Shaping a minibinder for a bacterial HIRAN domain-containing protein

This site on a bacterial HIRAN domain-containing protein poses a problem of mixed chemistry. Leucine, isoleucine and valine side chains from helix and strand form a greasy surface, with charged arginine, lysine and glutamate nearby. A binder has to cover the nonpolar part while leaving polar groups either a partner or access to water.

Target sequence: MSHEIIPVSPELLALIGTEGINALGLPKREIFLLDIVVAGTSFCPIVQELYPTLLPDTVLRMVRQPPNEHDENAIAIYYEEHRIGYVPQELNLVISRLMDAGKEFYARVVQVKKIHEWVRISAKLFMIE

Starting minibinder, 63 residues: DEEEEEEEAAYYYEEGEYRSRFSRRIQEILADIVLEAIDNGGDGEFIRMVLNMAFEIINGFAQ

Here is the predicted structure of the unmutated complex.
């Protein structure tokens, strides 16, 4: 399994995050939840550098954020250690509640397009069983 | 707002503001249902079914 230099597969990412019980390669199931357009990319300047590396099937992390005055259910989306945006506020409630209950999630890039200055990133969101 | 492209994209998503509030209320109900299923110790097959139903509804709003 090679995952230190190359974007990890969903199975590999799940193994890293839950390697205790599942280190033996037992089946892990992912549940597709939503197709989204990553919100707020224009407020993450690093995206202008990173977007060429966001190829289809690139794995993205979903990170629950502390409640704030703008969105008590905020879920940030990361590529490696860099925040590239958020799950759209209008779609994040159930996922945020499940994350608060200990469930794990990730995203996979579907397509990235640069439209003038806007980097539009579409992705699929998954829960890991 | 400093970016007209950003404003247009934000307007597109803001146009569904009424539907977004309705969707939020539905999502609150769905979250309660899913969490109750988990808290009651439902087996994995039942929880998966509830999740699939919940996100089919939510995904329909995203269309």
């Amino acid at each position: 399994m090679s995952h230190e230099i190359i974007p990890v597969s969903p199975e590999l990412l799940a193994l890293i995050g839950t390697e205790g019980i599942n280190a033996l390669g037992l089946p892990k199931r992912e549940i597709f939840l939503l197709d989204i357009v990553v919100a707020g990319t224009s407020f993450c300047p690093i995206v202008q550098e990173l977007y060429p590396t966001l190829l289809p099937d690139t794995v993205l992390r979903m990170v629950r954020q502390p409640p704030n005055e703008h969105d008590e259910n905020a879920i940030a989306i990361y590529y490696e250690e860099h925040r590239i945006g958020y799950v759209p506020q209008e779609l994040n409630l159930v996922i945020s509640r499940l994350m608060d209950a200990g469930k794990e999630f990730y995203a996979r890039v579907v397509q990235v397009k640069k439209i003038h200055e806007w980097v539009r990133i579409s992705a699929k969101l998954f829960m890991i069983e | 707002d400093e970016e007209e492209e950003e404003e247009e994209a934000a307007y597109y998503y803001e146009e569904g503001e009424y539907r977004s509030r309705f969707s939020r209320r539905i999502q609150e109900i769905l979250a309660d249902i899913v969490l109750e299923a988990i808290d009651n110790g439902g087996d994995g097959e039942f929880i998966r079914m509830v999740l699939n139903m919940a996100f089919e509804i939510i995904n329909g709003f995203a269309q």

Every structure here is computed and every verdict on binding is a prediction drawn from a modelled interface, so nothing is measured.

The starting binder meets the target with its second and third helices. Each trial edits the best design so far, called the parent, and all edits refer to binder positions.

Trial 1. Where does Q27L/V34W belong: predicted stronger binder, weaker binder, or no change? Result: Much weaker, by prediction. In the parent's second helix, Q27 hydrogen bonds to the backbone of target E90 and L93, and V34 rests against target L98. The variant has no reliable placement. Leucine cannot make those hydrogen bonds and tryptophan may crowd its neighbour, so either edit could be responsible.

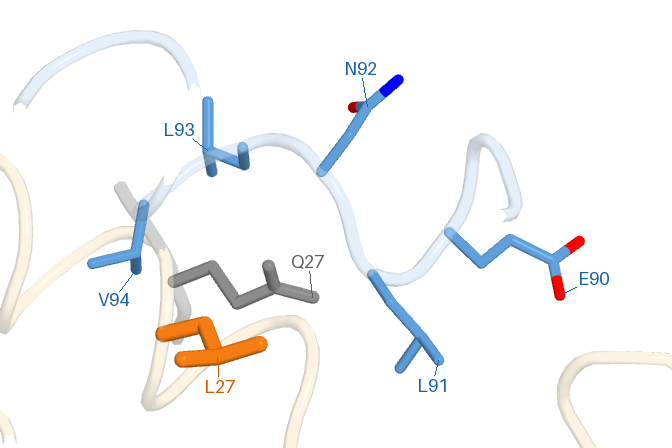
Q27L is shown near target E90, L93 and V94, with the old side chain gray, the new one orange and the target residues blue. These views use one predicted model apiece and draw its polar contacts as dashes; the text goes by what most predictions agree on, which may be fewer bonds.

Trial 2. Is the E28R/V34A variant a weaker or stronger partner in the model? Result: Far weaker, it appears. On the second helix, E28 lies against target L93, whereas R28 brings a positive charge close to target R97. A34 only grazes target L98. The binder shifts, its D32 gaining a salt bridge to target R97 while its I58 and A62 lose target V94 and L91. Repulsion and thinner packing may both contribute.

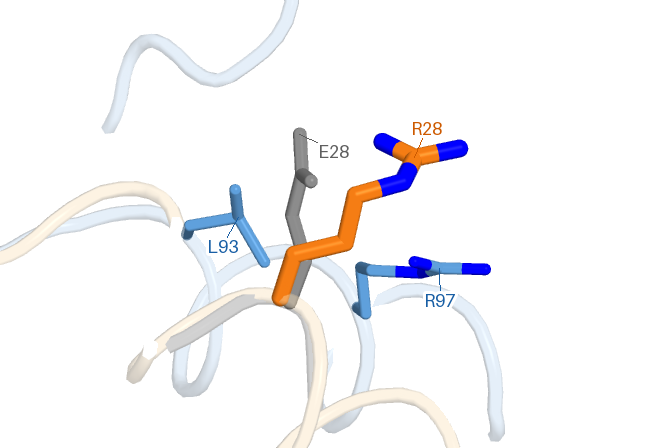
E28R is shown with target L93 and R97.

Trial 3. Can Y13N/L51Y be expected to out-bind the parent? Result: No, it is predicted to fall far short. Y13, in a binder loop, has no lasting target contact, while L51 on the third helix meets target M127. The variant cannot be placed with confidence. A large, partly polar tyrosine may fit poorly at 51, though the loop edit could also matter.

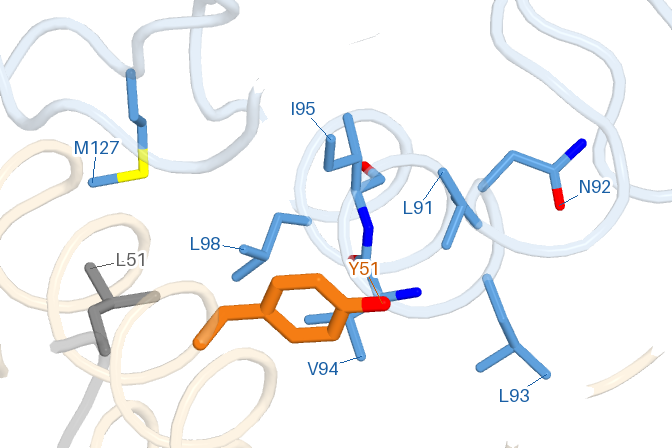
L51Y is overlaid on the parent's pose near target V94, I95, L98 and M127.

Trial 4. Does V34I/F55A sort as stronger, weaker or unchanged in predicted binding? Result: Much weaker. The parent's F55, on the third helix, nestles among target L33, L34, V94 and I95, spanning strand and helix. No dependable binding mode emerges for the variant. Losing that ring is the likelier cause, but the extra carbon at 34, beside target L98, is not tested separately.

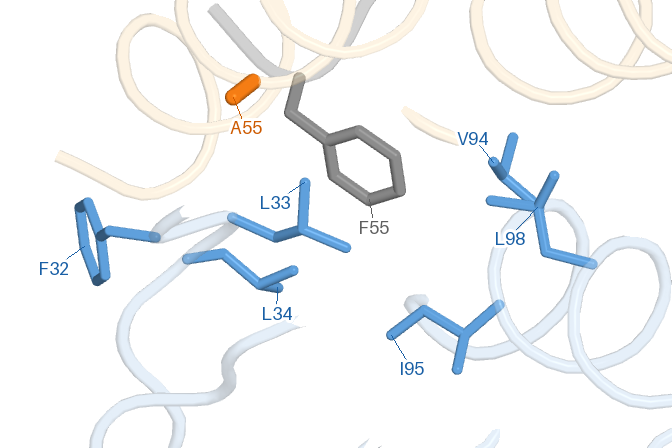
F55A is shown with target L33, L34, V94 and I95.

Trial 5. Is S23N/F55R modelled as a weaker or stronger partner? Result: Far weaker, it appears. S23 on the second helix only brushes target E90 in the parent, and the variant's position is uncertain. Arginine at 55 would put a charge in the nonpolar patch that phenylalanine covers, probably a costly exchange.

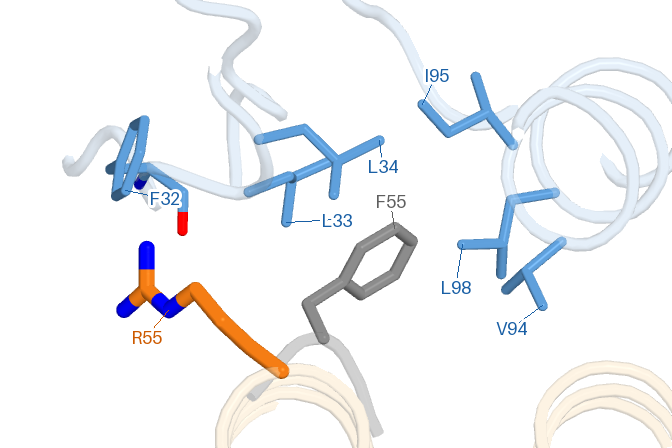
F55R is overlaid on the parent's pose beside target L33, L34, V94 and I95.

Trial 6. Can E6W/I38S beat the parent's predicted binding? Result: No, it falls far short. E6 on the first helix has no regular partner, and I38 on the second lightly touches target L98 and K103. The variant finds no convincing pose, and such slight starting contacts do not explain so large a loss.

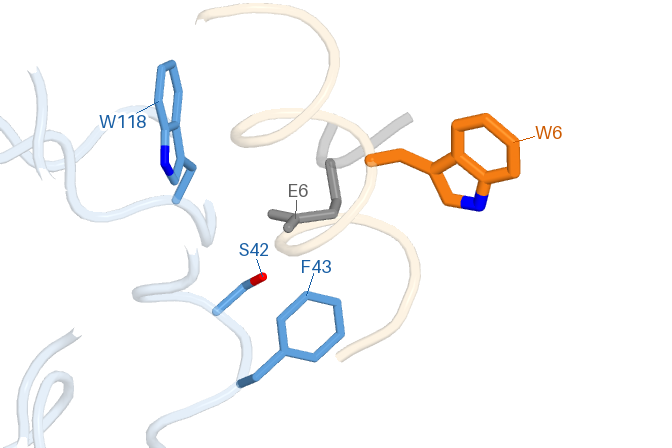
E6W is overlaid on the parent's pose near target S42, F43 and W118.

Trial 7. Which prediction fits I38W/A62G: stronger binder, weaker binder, or no change? Result: Weaker binder. W38 turns a glancing contact into packing against target L98, K103 and M127. At the end of the third helix, however, G62 gives up alanine's contact with target L91. Glycine may also loosen the helix, or the tryptophan may carry its own cost. Added contact at one position does not guarantee a better design.

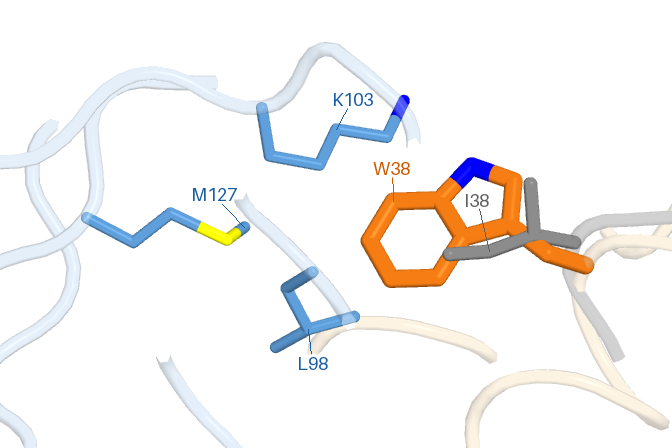
I38W is shown with target L98, K103 and M127.

Trial 8. Is E6A/R48Y a weaker or stronger predicted partner? Result: Apparently neither. R48 on the third helix forms a salt bridge with target E129 but sits near the like charge of target R29. Y48 drops both interactions and keeps the packing against target R29 and I31, while A6 picks up target W118. Gains and losses may roughly cancel, and neither edit is kept.

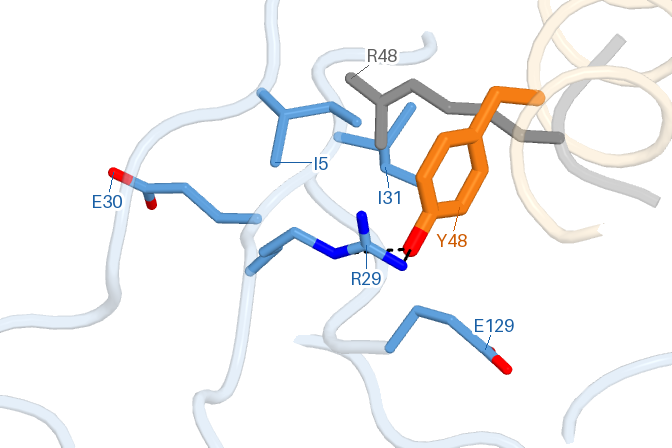
R48Y is shown with target R29, I31 and E129.

Trial 9. Can R24L/A31M out-bind the parent in the model? Result: No, it trails by a wide margin. On the parent's second helix, R24 skims target N73 and L93, and A31 tucks against target V94 and R97. The variant has no trustworthy pose. Methionine may be too long for the space alanine occupies, although the arginine is lost at the same time.

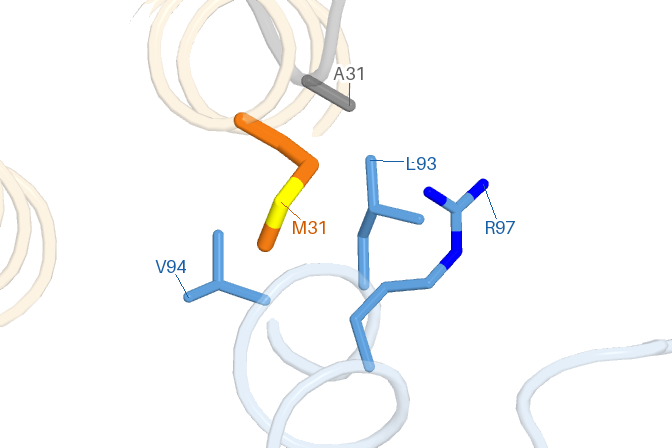
A31M is shown with target L93, V94 and R97.

Trial 10. Is R48E/F55I best filed under stronger, weaker or unchanged predicted binding? Result: Much weaker. The model cannot settle on a placement. Glutamate at 48 might attract target R29, but would replace the salt bridge to target E129 with like charges. Isoleucine at 55 stays nonpolar, yet may not span the patch as the ring does.

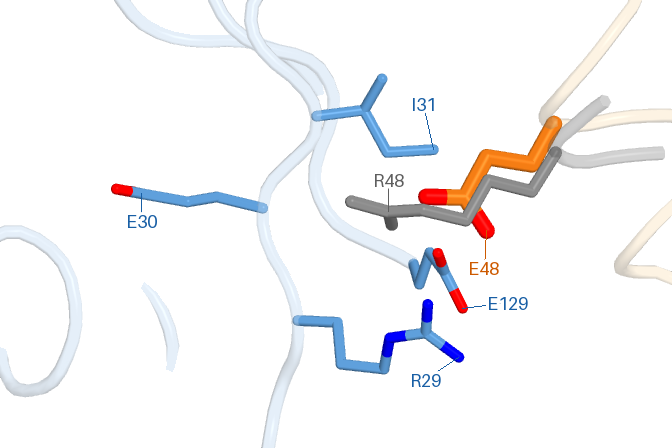
R48E is overlaid on the parent's pose near target R29, I31 and E129.

Trial 11. Is L51F/F55H computed to be a weaker or stronger partner? Result: Far weaker, it appears. Both edits alter the third helix's nonpolar face, and no clear docking remains. Phenylalanine may be too bulky beside target M127, while histidine offers a smaller, more polar ring to the patch around target L33 and I95.

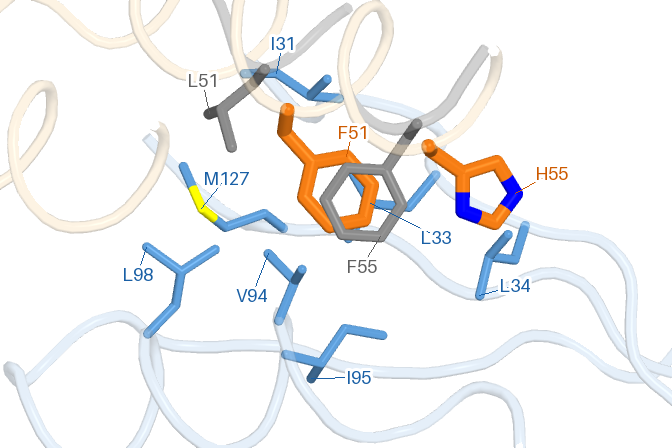
L51F/F55H is overlaid on the parent's pose with target L33, L34, V94, I95 and M127.

Trial 12. Can E6Q/F55W surpass the parent in predicted affinity? Result: No, it falls far short. The variant lacks a reliable pose. Since E6 makes no steady target contact, suspicion falls on W55, whose larger ring may not fit where phenylalanine meets target L34 and V94. Being aromatic does not seem to be enough.

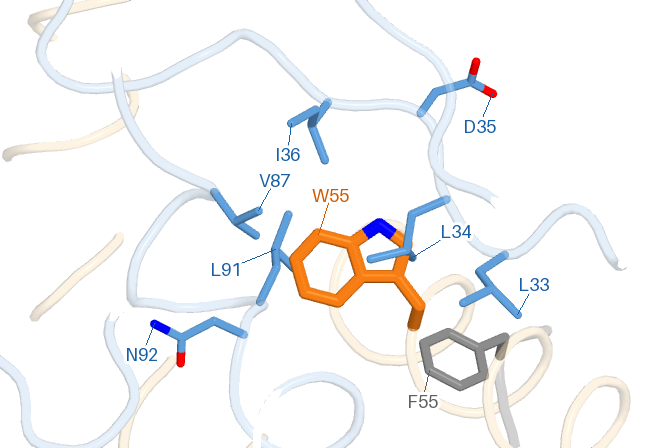
F55W is overlaid on the parent's pose near target L33, L34, I36 and L91.

Trial 13. Where does the model put R24A/Q27R: stronger binder, weaker binder, or no change? Result: Much weaker binder. Its placement is unresolved. Alanine shortens a side chain that lightly touches the target, and arginine probably cannot reproduce the geometry of Q27's hydrogen bonds to the backbone of target E90 and L93.

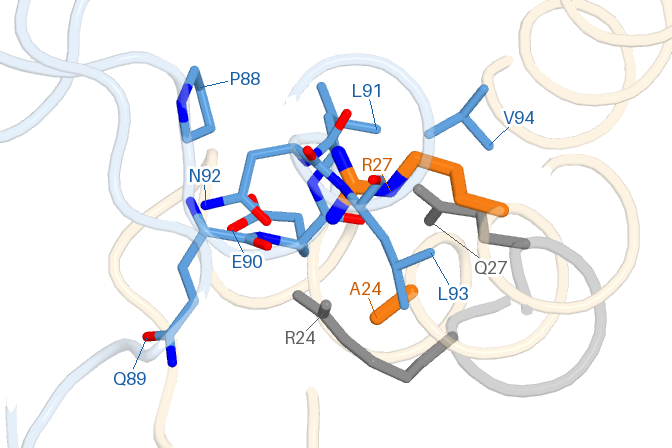
R24A/Q27R is overlaid on the parent's pose near target E90, L93 and V94.

Trial 14. Is R24H/L51S expected to be a weaker or stronger partner? Result: Far weaker, by prediction. No firm binding arrangement is found. Small, polar serine would probably forfeit leucine's packing against target M127. However, every variant that replaces R24 has fared badly, so its light contact with target N73 and L93 cannot be dismissed.

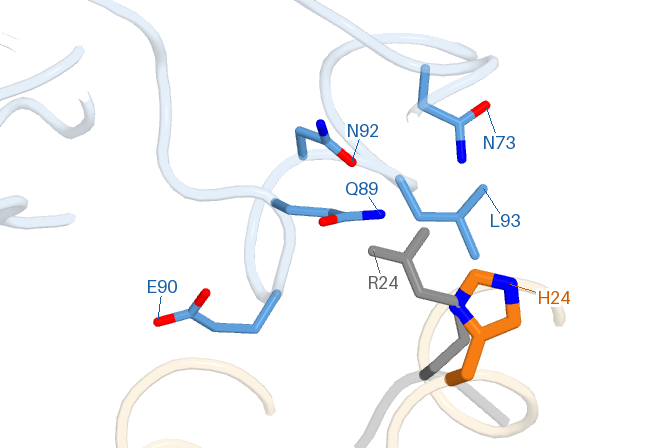
R24H is shown with target N73, E90 and L93.

Trial 15. Can D32W/F55I out-bind the parent, as modelled? Result: No, it lags far behind. D32 on the parent's second helix just reaches target R97, and the variant has no secure pose. F55I has now done poorly alongside two different edits, which suggests, without proving, that isoleucine is a poor substitute for the ring.

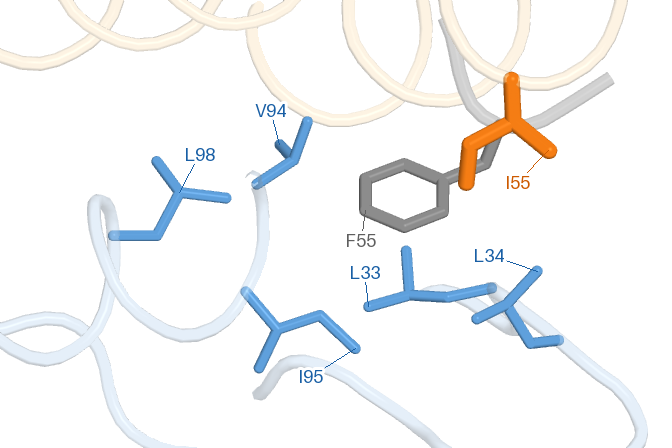
F55I is overlaid on the parent's pose with target L33, L34, V94 and I95.

Trial 16. Does A10G/N59R count as stronger, weaker or unchanged in predicted binding? Result: Stronger. On the third helix, N59 leans on target L34, whereas R59 lies against target F32 and hydrogen bonds to the backbone of target L33. Arginine's long chain and polar tip seem well suited to this strand. Position 10, on the first helix, has no steady target contact before or after, so N59R is the likelier cause, though it is not isolated. Both edits enter the new parent.

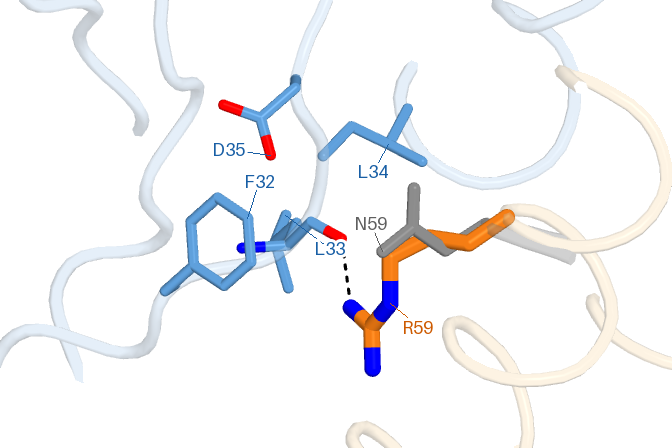
N59R is shown with target F32, L33 and L34.

Trial 17. Is G16D/I47V a weaker or stronger partner in the model? Result: Apparently neither. Position 16 on the second helix and position 47 on the third make no lasting target contact in either design, which fits the similar outcome. The parent stays as it is.

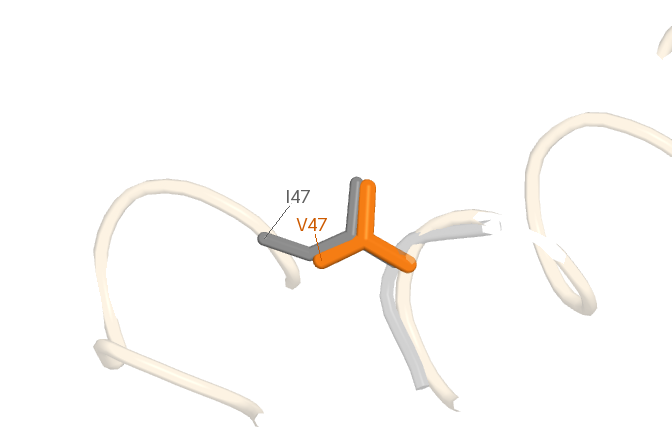
I47V is shown with no target residue close enough to be drawn.

Trial 18. Can S23L/L51I be expected to out-bind the parent? Result: Yes, it is predicted to. L23 brushes target L91 as well as E90, and binder Q27 gains packing against that same L91. I51 meets target I31 and M127, just as L51 does in the current parent. Better coverage of the target loop or a snugger isoleucine could explain the gain, and both edits are kept.

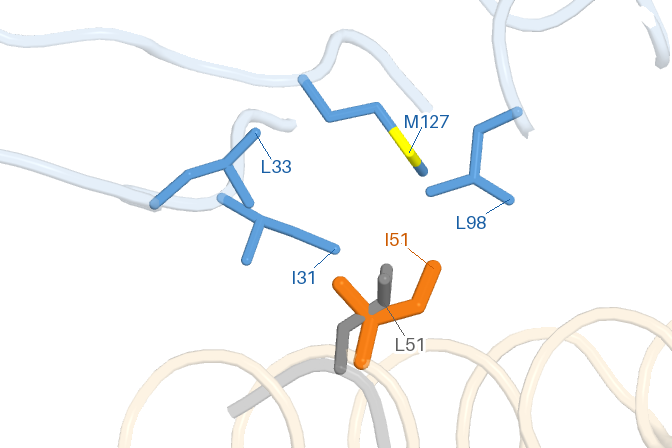
L51I is shown with target I31, L33, L98 and M127.

The best design overall carries A10G/S23L/L51I/N59R. It has a confidently modelled interface and is predicted to bind far better than the start.

Final sequence: DEEEEEEEAGYYYEEGEYRSRFLRRIQEILADIVLEAIDNGGDGEFIRMVINMAFEIIRGFAQ

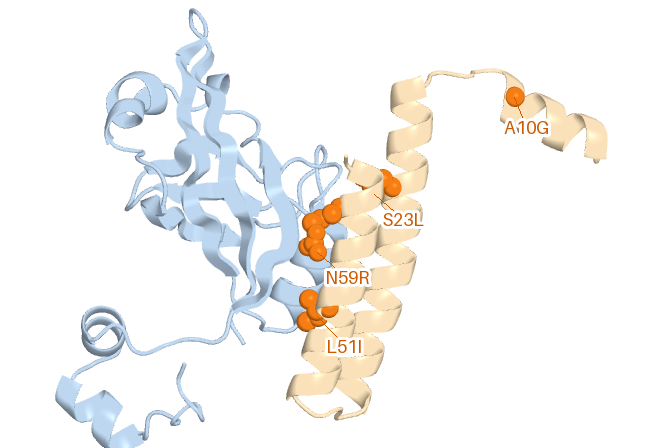
The whole final complex is shown with the target pale blue, the binder pale orange and the side chains that differ from the start as orange spheres.

The predictions favor a closely fitted nonpolar face, flanked by side chains that hydrogen bond to the target's backbone. At its centre, binder F55 covers target L33, L34, V94 and I95. Around it sit a branched aliphatic residue at 51 against target I31 and M127, a small A31 against target V94 and R97, V34 against target L98, and I58 against target L34 and V94. Binder Q27 bonds to the backbone of target E90 and L93, and binder R59 to that of target L33. At the rim of the final model, binder R24 and E28 rest on target L93, and binder E45 pairs with target R29. Position 48 appears to accept arginine or tyrosine.

Because the edits come in pairs, the cautions are inferences. The predictions argue against replacing binder F55, Q27 or R24, enlarging A31, putting an aromatic or small polar residue at 51, or placing a positive charge beside target R97. They favor preserving the size and character of the central side chains while adding backbone hydrogen bonds and modest nonpolar contact at the edges.